# Fitting a nanobody to a bacterial WGR domain-containing protein

A lone glutamine sits among the many glutamates of a mostly helical site on our target, a bacterial WGR domain-containing protein. Its amide can both give and accept hydrogen bonds, while nearby leucine and isoleucine side chains offer a nanobody some nonpolar surface. All structures and effects described here come from computation, not from experiment.

Target sequence: MEENDEERRALIHKFYQIYRPLQKRRSLRYHMHFDVYGNNLIEIWEYEGEKKGRCICKAKEETEIACYQRAIELLESYSGKETVRHEKRAG

Starting nanobody: QVQLVESGGGLVQAGGSLRLSCAASGITVSRNTMGWYRQAPGKERELVAGILPTTGSAYYADSVKGRFTISRDNAKNTVYLQMNSLKPEDTAVYYCAASDSYSSRRRYWGQGTQVTVSS

Folding the sequences together gives this model.
């Protein structure tokens, strides 16, 4: 049993603090799957309208907590690169 | 063989500060998720703070946000917990923990250090 529900909640909260501003600016969407058998996945993709583009995060881990931990790191790396001058505006 | 040794606990008055240290061996603190947990008498062990390996990004339990800061010194292979504005409710045994970077099924624990906050 997951003994640290507070840890799970803290990580989910941290993930969305980073994700929401980026989603609004970059048209991101995510796909998630979690189970108790170690098949846990968080993917985040850039979209242009309804067309799927680049995968910016693929976290596959044995626990939900580990998935959020990895996804946060990948999303933070992505966010750091966001400040590089790309011409794209207001999607 | 992984070993985590906490230190820095003690008795402190409410409003005071303490810094806990967790010296690690057999595991690299910058390549694994490190964390602090606490357990008060009669309560379950709960998260206090964690720090992610690659980015060094920290996350906190709601009850300590804004008061506690987790950090690490990679050269000393040590993790810290700076505890400010301490409250009697923070009284507990504090444990350092280390988790595999890509799996939390294997978790290592220190023996704990007592923090007692008096009014």
């Amino acid at each position: 049993m997951e003994e640290n529900d507070e840890e799970r909640r803290a990580l989910i909260h941290k993930f969305y603090q980073i994700y929401r501003p980026l989603q609004k600016r970059r048209s991101l969407r995510y796909h998630m799957h979690f189970d108790v058998y170690g098949n846990n996945l968080i993917e985040i993709w850039e979209y242009e309208g309804e067309k799927k583009g680049r995968c910016i995060c693929k976290a596959k881990e044995e626990t939900e907590i580990a998935c959020y931990q990895r996804a946060i790191e990948l999303l933070e790396s992505y966010s750091g690169k966001e400040t590089v001058r790309h011409e794209k505006r207001a999607g | 063989q992984v070993q985590l040794v906490e230190s820095g606990g003690g008795l402190v008055q409410a409003g005071g500060s303490l810094r806990l240290s967790c010296a690690a061996s057999g595991i690299t603190v910058s390549r694994n998720t490190m964390g602090w947990y606490r357990q008060a008498p009669g309560k379950e062990r709960e998260l206090v703070a964690g720090i992610l390996p690659t980015t060094g990004s920290a996350y906190y339990a709601d009850s300590v946000k804004g008061r506690f800061t987790i950090s690490r010194d990679n050269a000393k292979n040590t993790v810290y917990l700076q505890m400010n504005s301490l409250k009697p409710e923070d009284t507990a045994v504090y444990y350092c923990a280390a988790s595999d970077s890509y799996s939390s099924r294997r978790r290592y624990w220190g023996q704990g250090t007592q923090v007692t906050v008096s009014s």

Numbering runs sequentially along each chain, without an antibody scheme. At the start, the binder's CDR2 loop lies against the target helix bearing that glutamine, Gln69, along with Ile72, Glu73 and Glu76. The binder's Tyr37, Leu47, Tyr59 and Arg107 gather around target Glu7.

1. The sequence containing Thr54Arg in CDR2 and Ser103Asn in CDR3 is predicted to bind more tightly than the start, and becomes the current lead. Position 54 loses its backbone hydrogen bond to target Glu73 and brings a positive charge near target Arg70. Position 103 only grazes target Glu62, before and after. Framework Tyr37 gains packing against target Glu7, but the contacts at the changed positions do not explain the improvement.

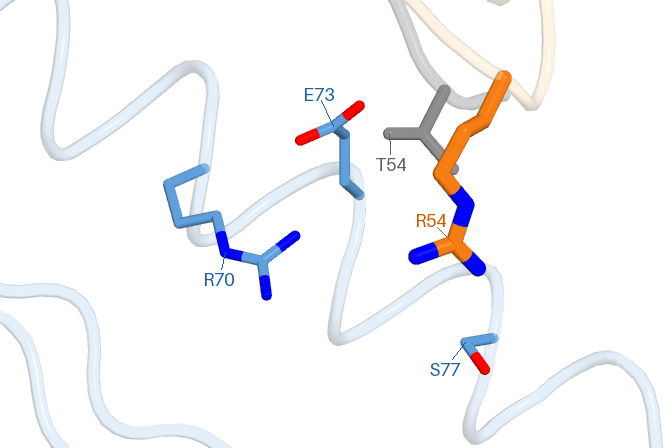
Thr54Arg near target Arg70, Glu73 and Ser77, with the old side chain in gray, the new one in orange and target residues in blue. Here and below, any dashes link polar atoms that lie close in one sampled model; the text follows the consensus of the predictions, so the two can differ.

2. Introducing Arg54Ser, Thr55Ser and Ser57His into CDR2 sharply lowers predicted affinity. In the current lead, Thr55 and Ser57 both hydrogen-bond to target Glu76, whereas the variant has no reliable bound structure. A bulky histidine may not fit where a small hydroxyl meets the carboxylate, though any of the changes could be responsible.

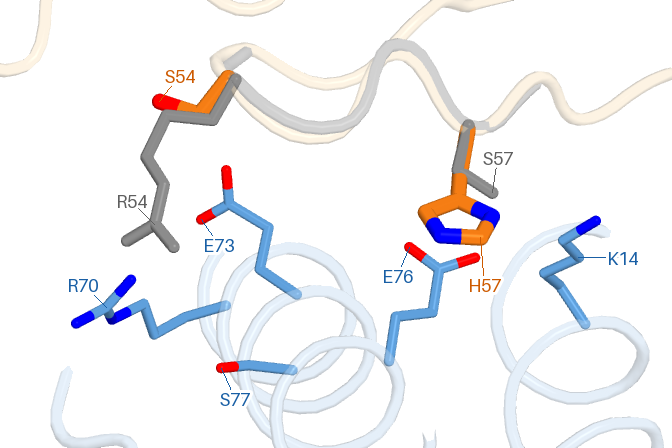
Arg54Ser and Ser57His laid onto the earlier pose, with target Lys14, Arg70, Glu73, Glu76 and Ser77.

3. The variant with Thr33Leu in CDR1 and Tyr59Leu in CDR2 is modelled as a badly compromised binder and cannot be placed with confidence. Thr33 had rested against target Gln69, while Tyr59 hydrogen-bonded to target Glu7 and Gln69 and leaned on Leu11. A leucine side chain cannot make those bonds, and at position 33 it may also be too large.

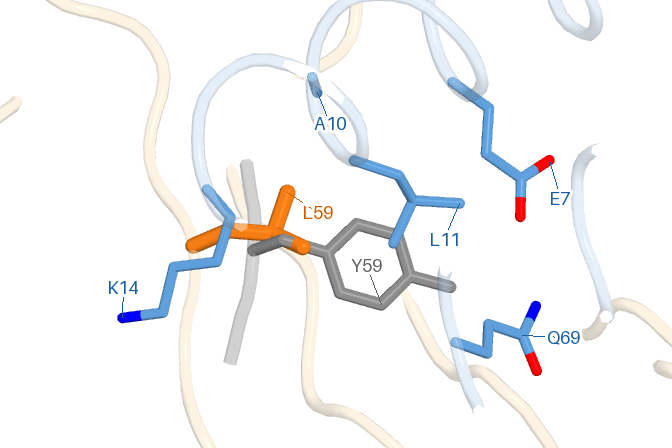
Tyr59Leu with target Glu7, Ala10, Leu11, Lys14 and Gln69.

4. The sequence containing Tyr59Arg alone is predicted to bind far more loosely, and no convincing complex emerges. Arginine might seem a natural partner for target Glu7, but charge apparently cannot replace a ring that covers target Leu11 while holding a hydroxyl between Glu7 and Gln69.

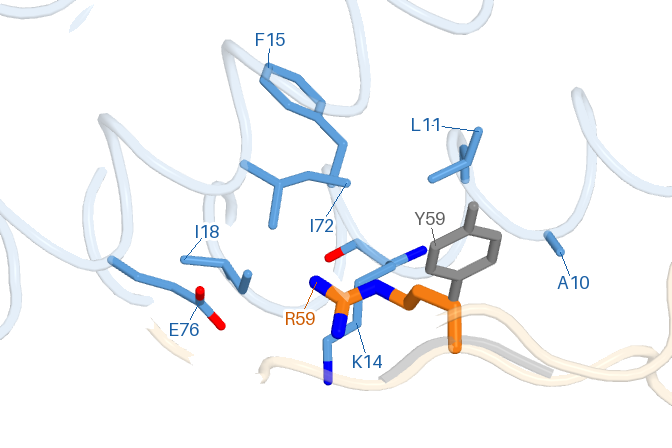
Tyr59Arg laid onto the earlier pose, among target residues including Leu11, Lys14, Ile72 and Glu76.

5. Introducing Pro53Ser into CDR2 and Arg107Leu into CDR3 greatly lowers computed affinity, leaving the binding geometry uncertain. In the current lead, Pro53 sits against target Glu73 and Arg107 forms a salt bridge with target Glu7. Leucine cannot pair with that charge, and serine may loosen the loop; the two effects cannot be separated here.

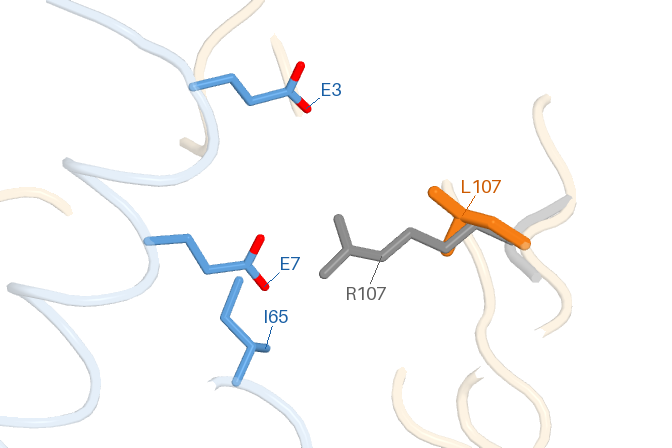
Arg107Leu laid onto the earlier pose, with target Glu3, Glu7 and Ile65.

6. Variant Val29Phe, in CDR1, is predicted to be an improved binder and becomes the current lead. Neither residue makes lasting contact with the target, but the backbone of binder Arg54 now hydrogen-bonds to target Glu73. The larger ring may act indirectly, by settling the binder's own loops.

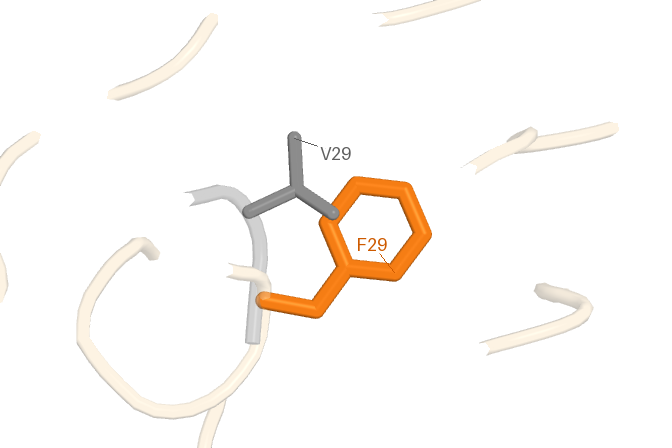
Val29Phe, with no target residue close enough to be drawn.

7. The sequence containing Leu52Met in CDR2 is expected to bind much more loosely. Methionine touches the same target residues as leucine, Gln69, Ile72 and Glu73, while a hydrogen bond from binder Lys65 to target His13 disappears. These contacts hardly explain so large a drop. Perhaps branched leucine fits the helix surface better than a flexible chain does.

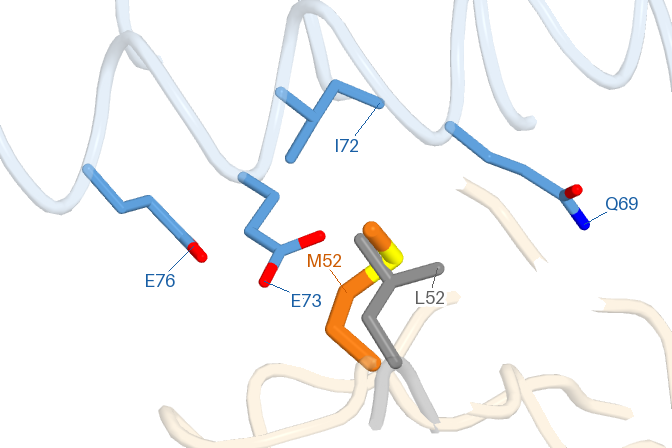
Leu52Met with target Gln69, Ile72, Glu73 and Glu76.

8. Introducing Arg54Lys and Arg107Thr into the binder steeply lowers its predicted affinity, and its placement becomes unreliable. Lysine preserves the charge at position 54, where arginine had nestled against target Glu73. Threonine, short and neutral, cannot keep the salt bridge to target Glu7, which makes it the likelier culprit, though neither change is tested alone.

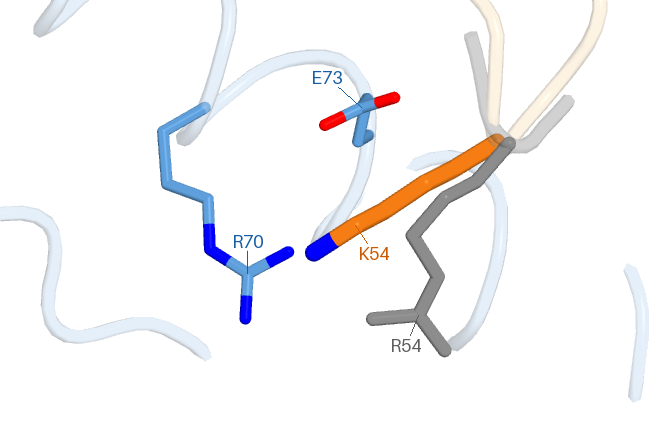
Arg54Lys laid onto the earlier pose, with target Arg70 and Glu73.

9. The variant combining Thr33Val, Leu52Tyr and Arg107Lys, one change in each CDR, is modelled as a severely compromised binder with no well-defined complex. Thr33 had only brushed target Gln69. Tyrosine may overfill the space Leu52 occupies against the target helix, and lysine may not reproduce arginine's pairing with target Glu7.

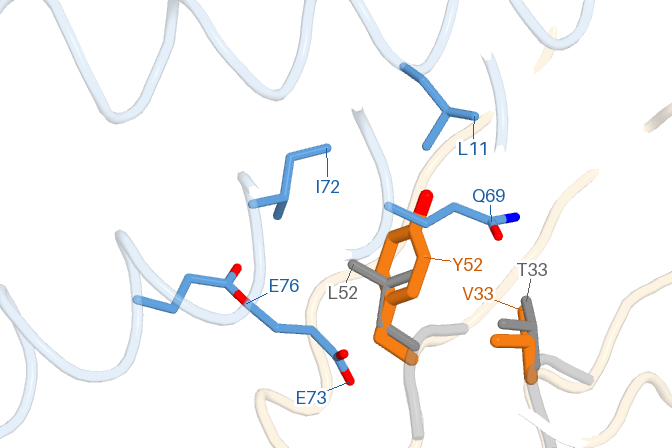
Leu52Tyr and Thr33Val laid onto the earlier pose, with target Leu11, Gln69, Ile72, Glu73 and Glu76.

10. The sequence containing Thr33Val in CDR1, with Tyr102Ser and Arg106Lys in CDR3, is predicted to bind more tightly and becomes the current lead. Valine, which has a methyl in place of threonine's hydroxyl, now packs against target Gln69. Ser102 forms a backbone-to-backbone hydrogen bond with target Glu62, where tyrosine had no stable contact. Position 106 stays unengaged, and binder Lys65 loses its bond to target His13. The gain belongs to the combination, but suggests that valine was not the previous variant's main problem.

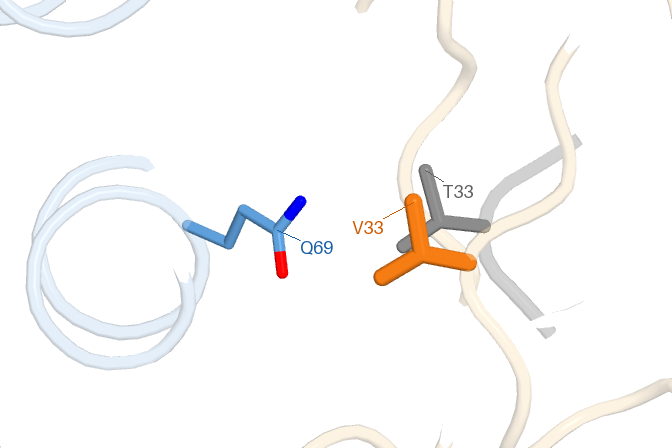
Thr33Val with target Gln69.

11. Introducing Val33Ile into CDR1 drastically lowers computed affinity. Isoleucine still meets target Gln69, but binder Arg54 loses its backbone bond to target Glu73, Thr55 its packing on that glutamate, and Tyr59 its bond to target Glu7. One extra carbon seems enough to nudge CDR2 out of position.

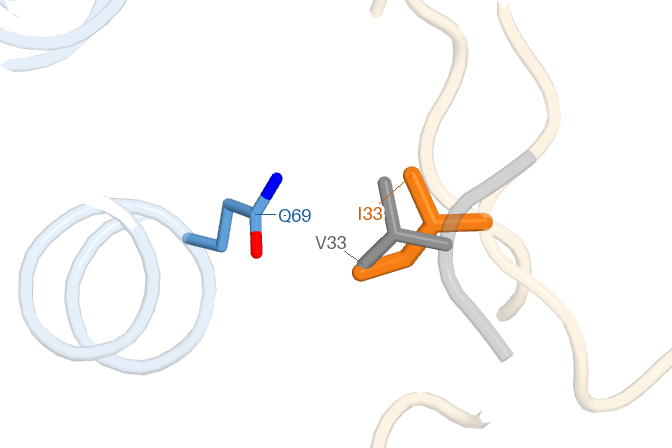
Val33Ile with target Gln69.

12. The variant with Leu52Tyr in CDR2, plus Ser101Lys and Ser104Gly in CDR3, is predicted to be a much poorer binder, without a trustworthy bound structure. Ser101 had skimmed target Glu61 and Ala66, while Ser104 hydrogen-bonded to target Thr63 and lay against Ile65. Glycine removes that side chain, and tyrosine at 52 is again a suspect for crowding.

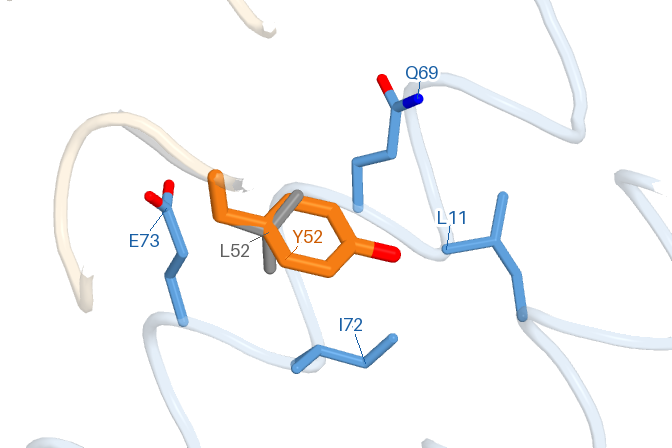
Leu52Tyr laid onto the earlier pose, with target Leu11, Gln69, Ile72 and Glu73.

13. The sequence containing Arg54Leu in CDR2 is expected to bind more loosely. Leucine keeps the backbone bond and packing with target Glu73 but gives up contact with target Arg70. Arginine's long reach, or its charge beside Glu73, apparently outweighs any repulsion from Arg70.

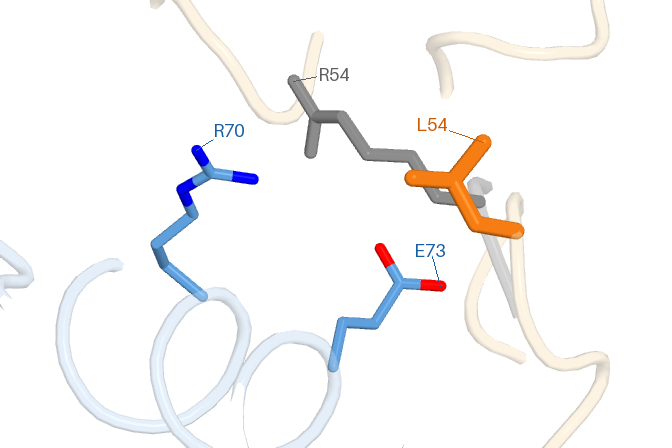
Arg54Leu with target Arg70 and Glu73.

14. Introducing Ser101Ile, Ser102Gly and Asn103Arg into CDR3 lowers predicted affinity. Positions 101 and 102 disengage, losing the backbone bond to target Glu62, and Arg103 only grazes that glutamate where asparagine had packed against it. New contacts from binder Arg105 to target Ala66 and Gln69, and from binder Lys65 to target His13, do not appear to compensate.

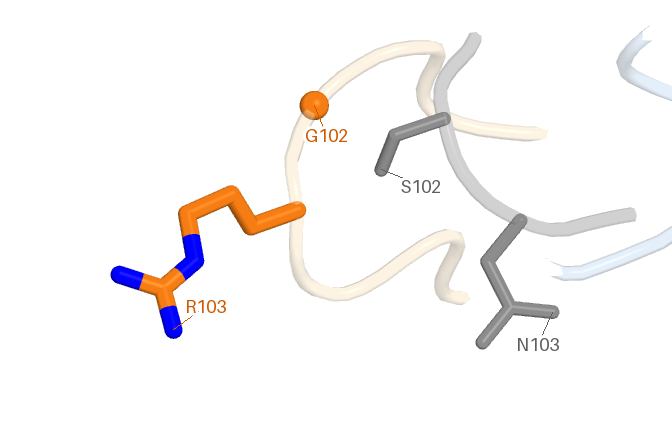
Asn103Arg and Ser102Gly, with the old binder laid onto the new pose and no target residue close enough to be drawn.

15. The variant pairing Arg54Gln with Thr55Ala in CDR2 is modelled as a heavily compromised binder whose position on the target is unresolved. Alanine lacks the hydroxyl with which Thr55 can bond to target Glu76, and offers less surface to Glu73 and Glu76. Losing arginine next door may add to the cost.

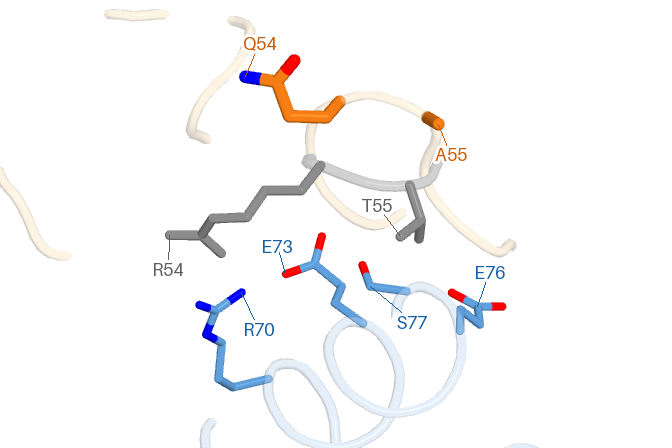
Arg54Gln and Thr55Ala laid onto the earlier pose, with target Arg70, Glu73, Glu76 and Ser77.

16. The sequence containing Ser102Ala in CDR3 is predicted to bind about as tightly as the current lead, which keeps its serine. The backbone bond to target Glu62 disappears at little apparent cost, so it is probably not a mainstay of the interface.

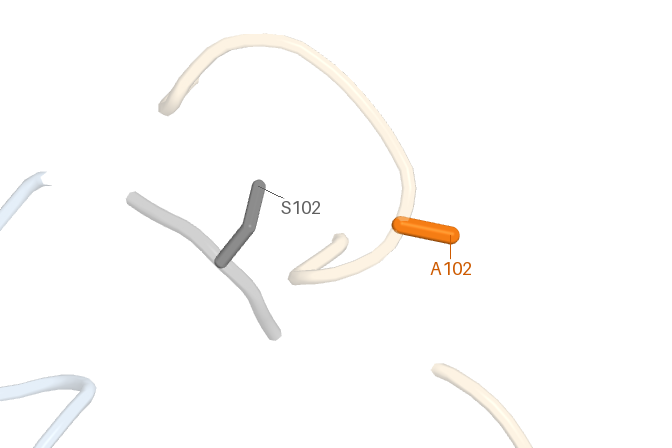
Ser102Ala, with the old binder laid onto the new pose and no target residue close enough to be drawn.

The best design overall is variant 10, which carries Val29Phe, Thr33Val, Thr54Arg, Tyr102Ser, Ser103Asn and Arg106Lys. It is predicted to bind far better than the start, with a confidently modelled interface.

Final nanobody: QVQLVESGGGLVQAGGSLRLSCAASGITFSRNVMGWYRQAPGKERELVAGILPRTGSAYYADSVKGRFTISRDNAKNTVYLQMNSLKPEDTAVYYCAASDSSNSRKRYWGQGTQVTVSS

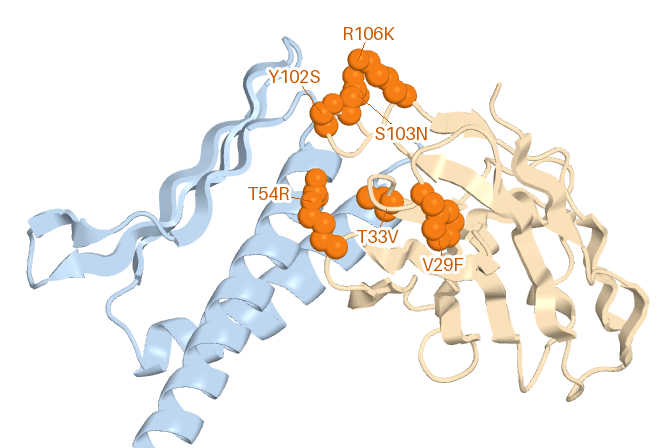
The whole final complex, with the target in pale blue, the binder in pale orange and side chains that differ from the start as orange spheres.

So what does this target want? The predictions favor a CDR2 closely fitted to its helices. That means leucine at 52 against target Gln69, Ile72 and Glu73, tyrosine at 59 linking target Glu7, Leu11 and Gln69, and arginine over leucine at 54 despite the like charge nearby. In CDR1, they favor a compact valine at 33 and phenylalanine at 29, away from the interface.

On the less direct evidence of combined changes, they also favor keeping Pro53, small hydroxyl side chains at 55 and 57 for target Glu76, Ser104 for target Thr63, and Arg107 for target Glu7. Framework Tyr37 and Leu47 share that last glutamate but are untested, and position 102 accepts serine or alanine. The changes to avoid, as modelled, are extra bulk at 33, methionine or tyrosine at 52, replacing Tyr59, and stripping target Glu7 or Glu76 of their polar partners.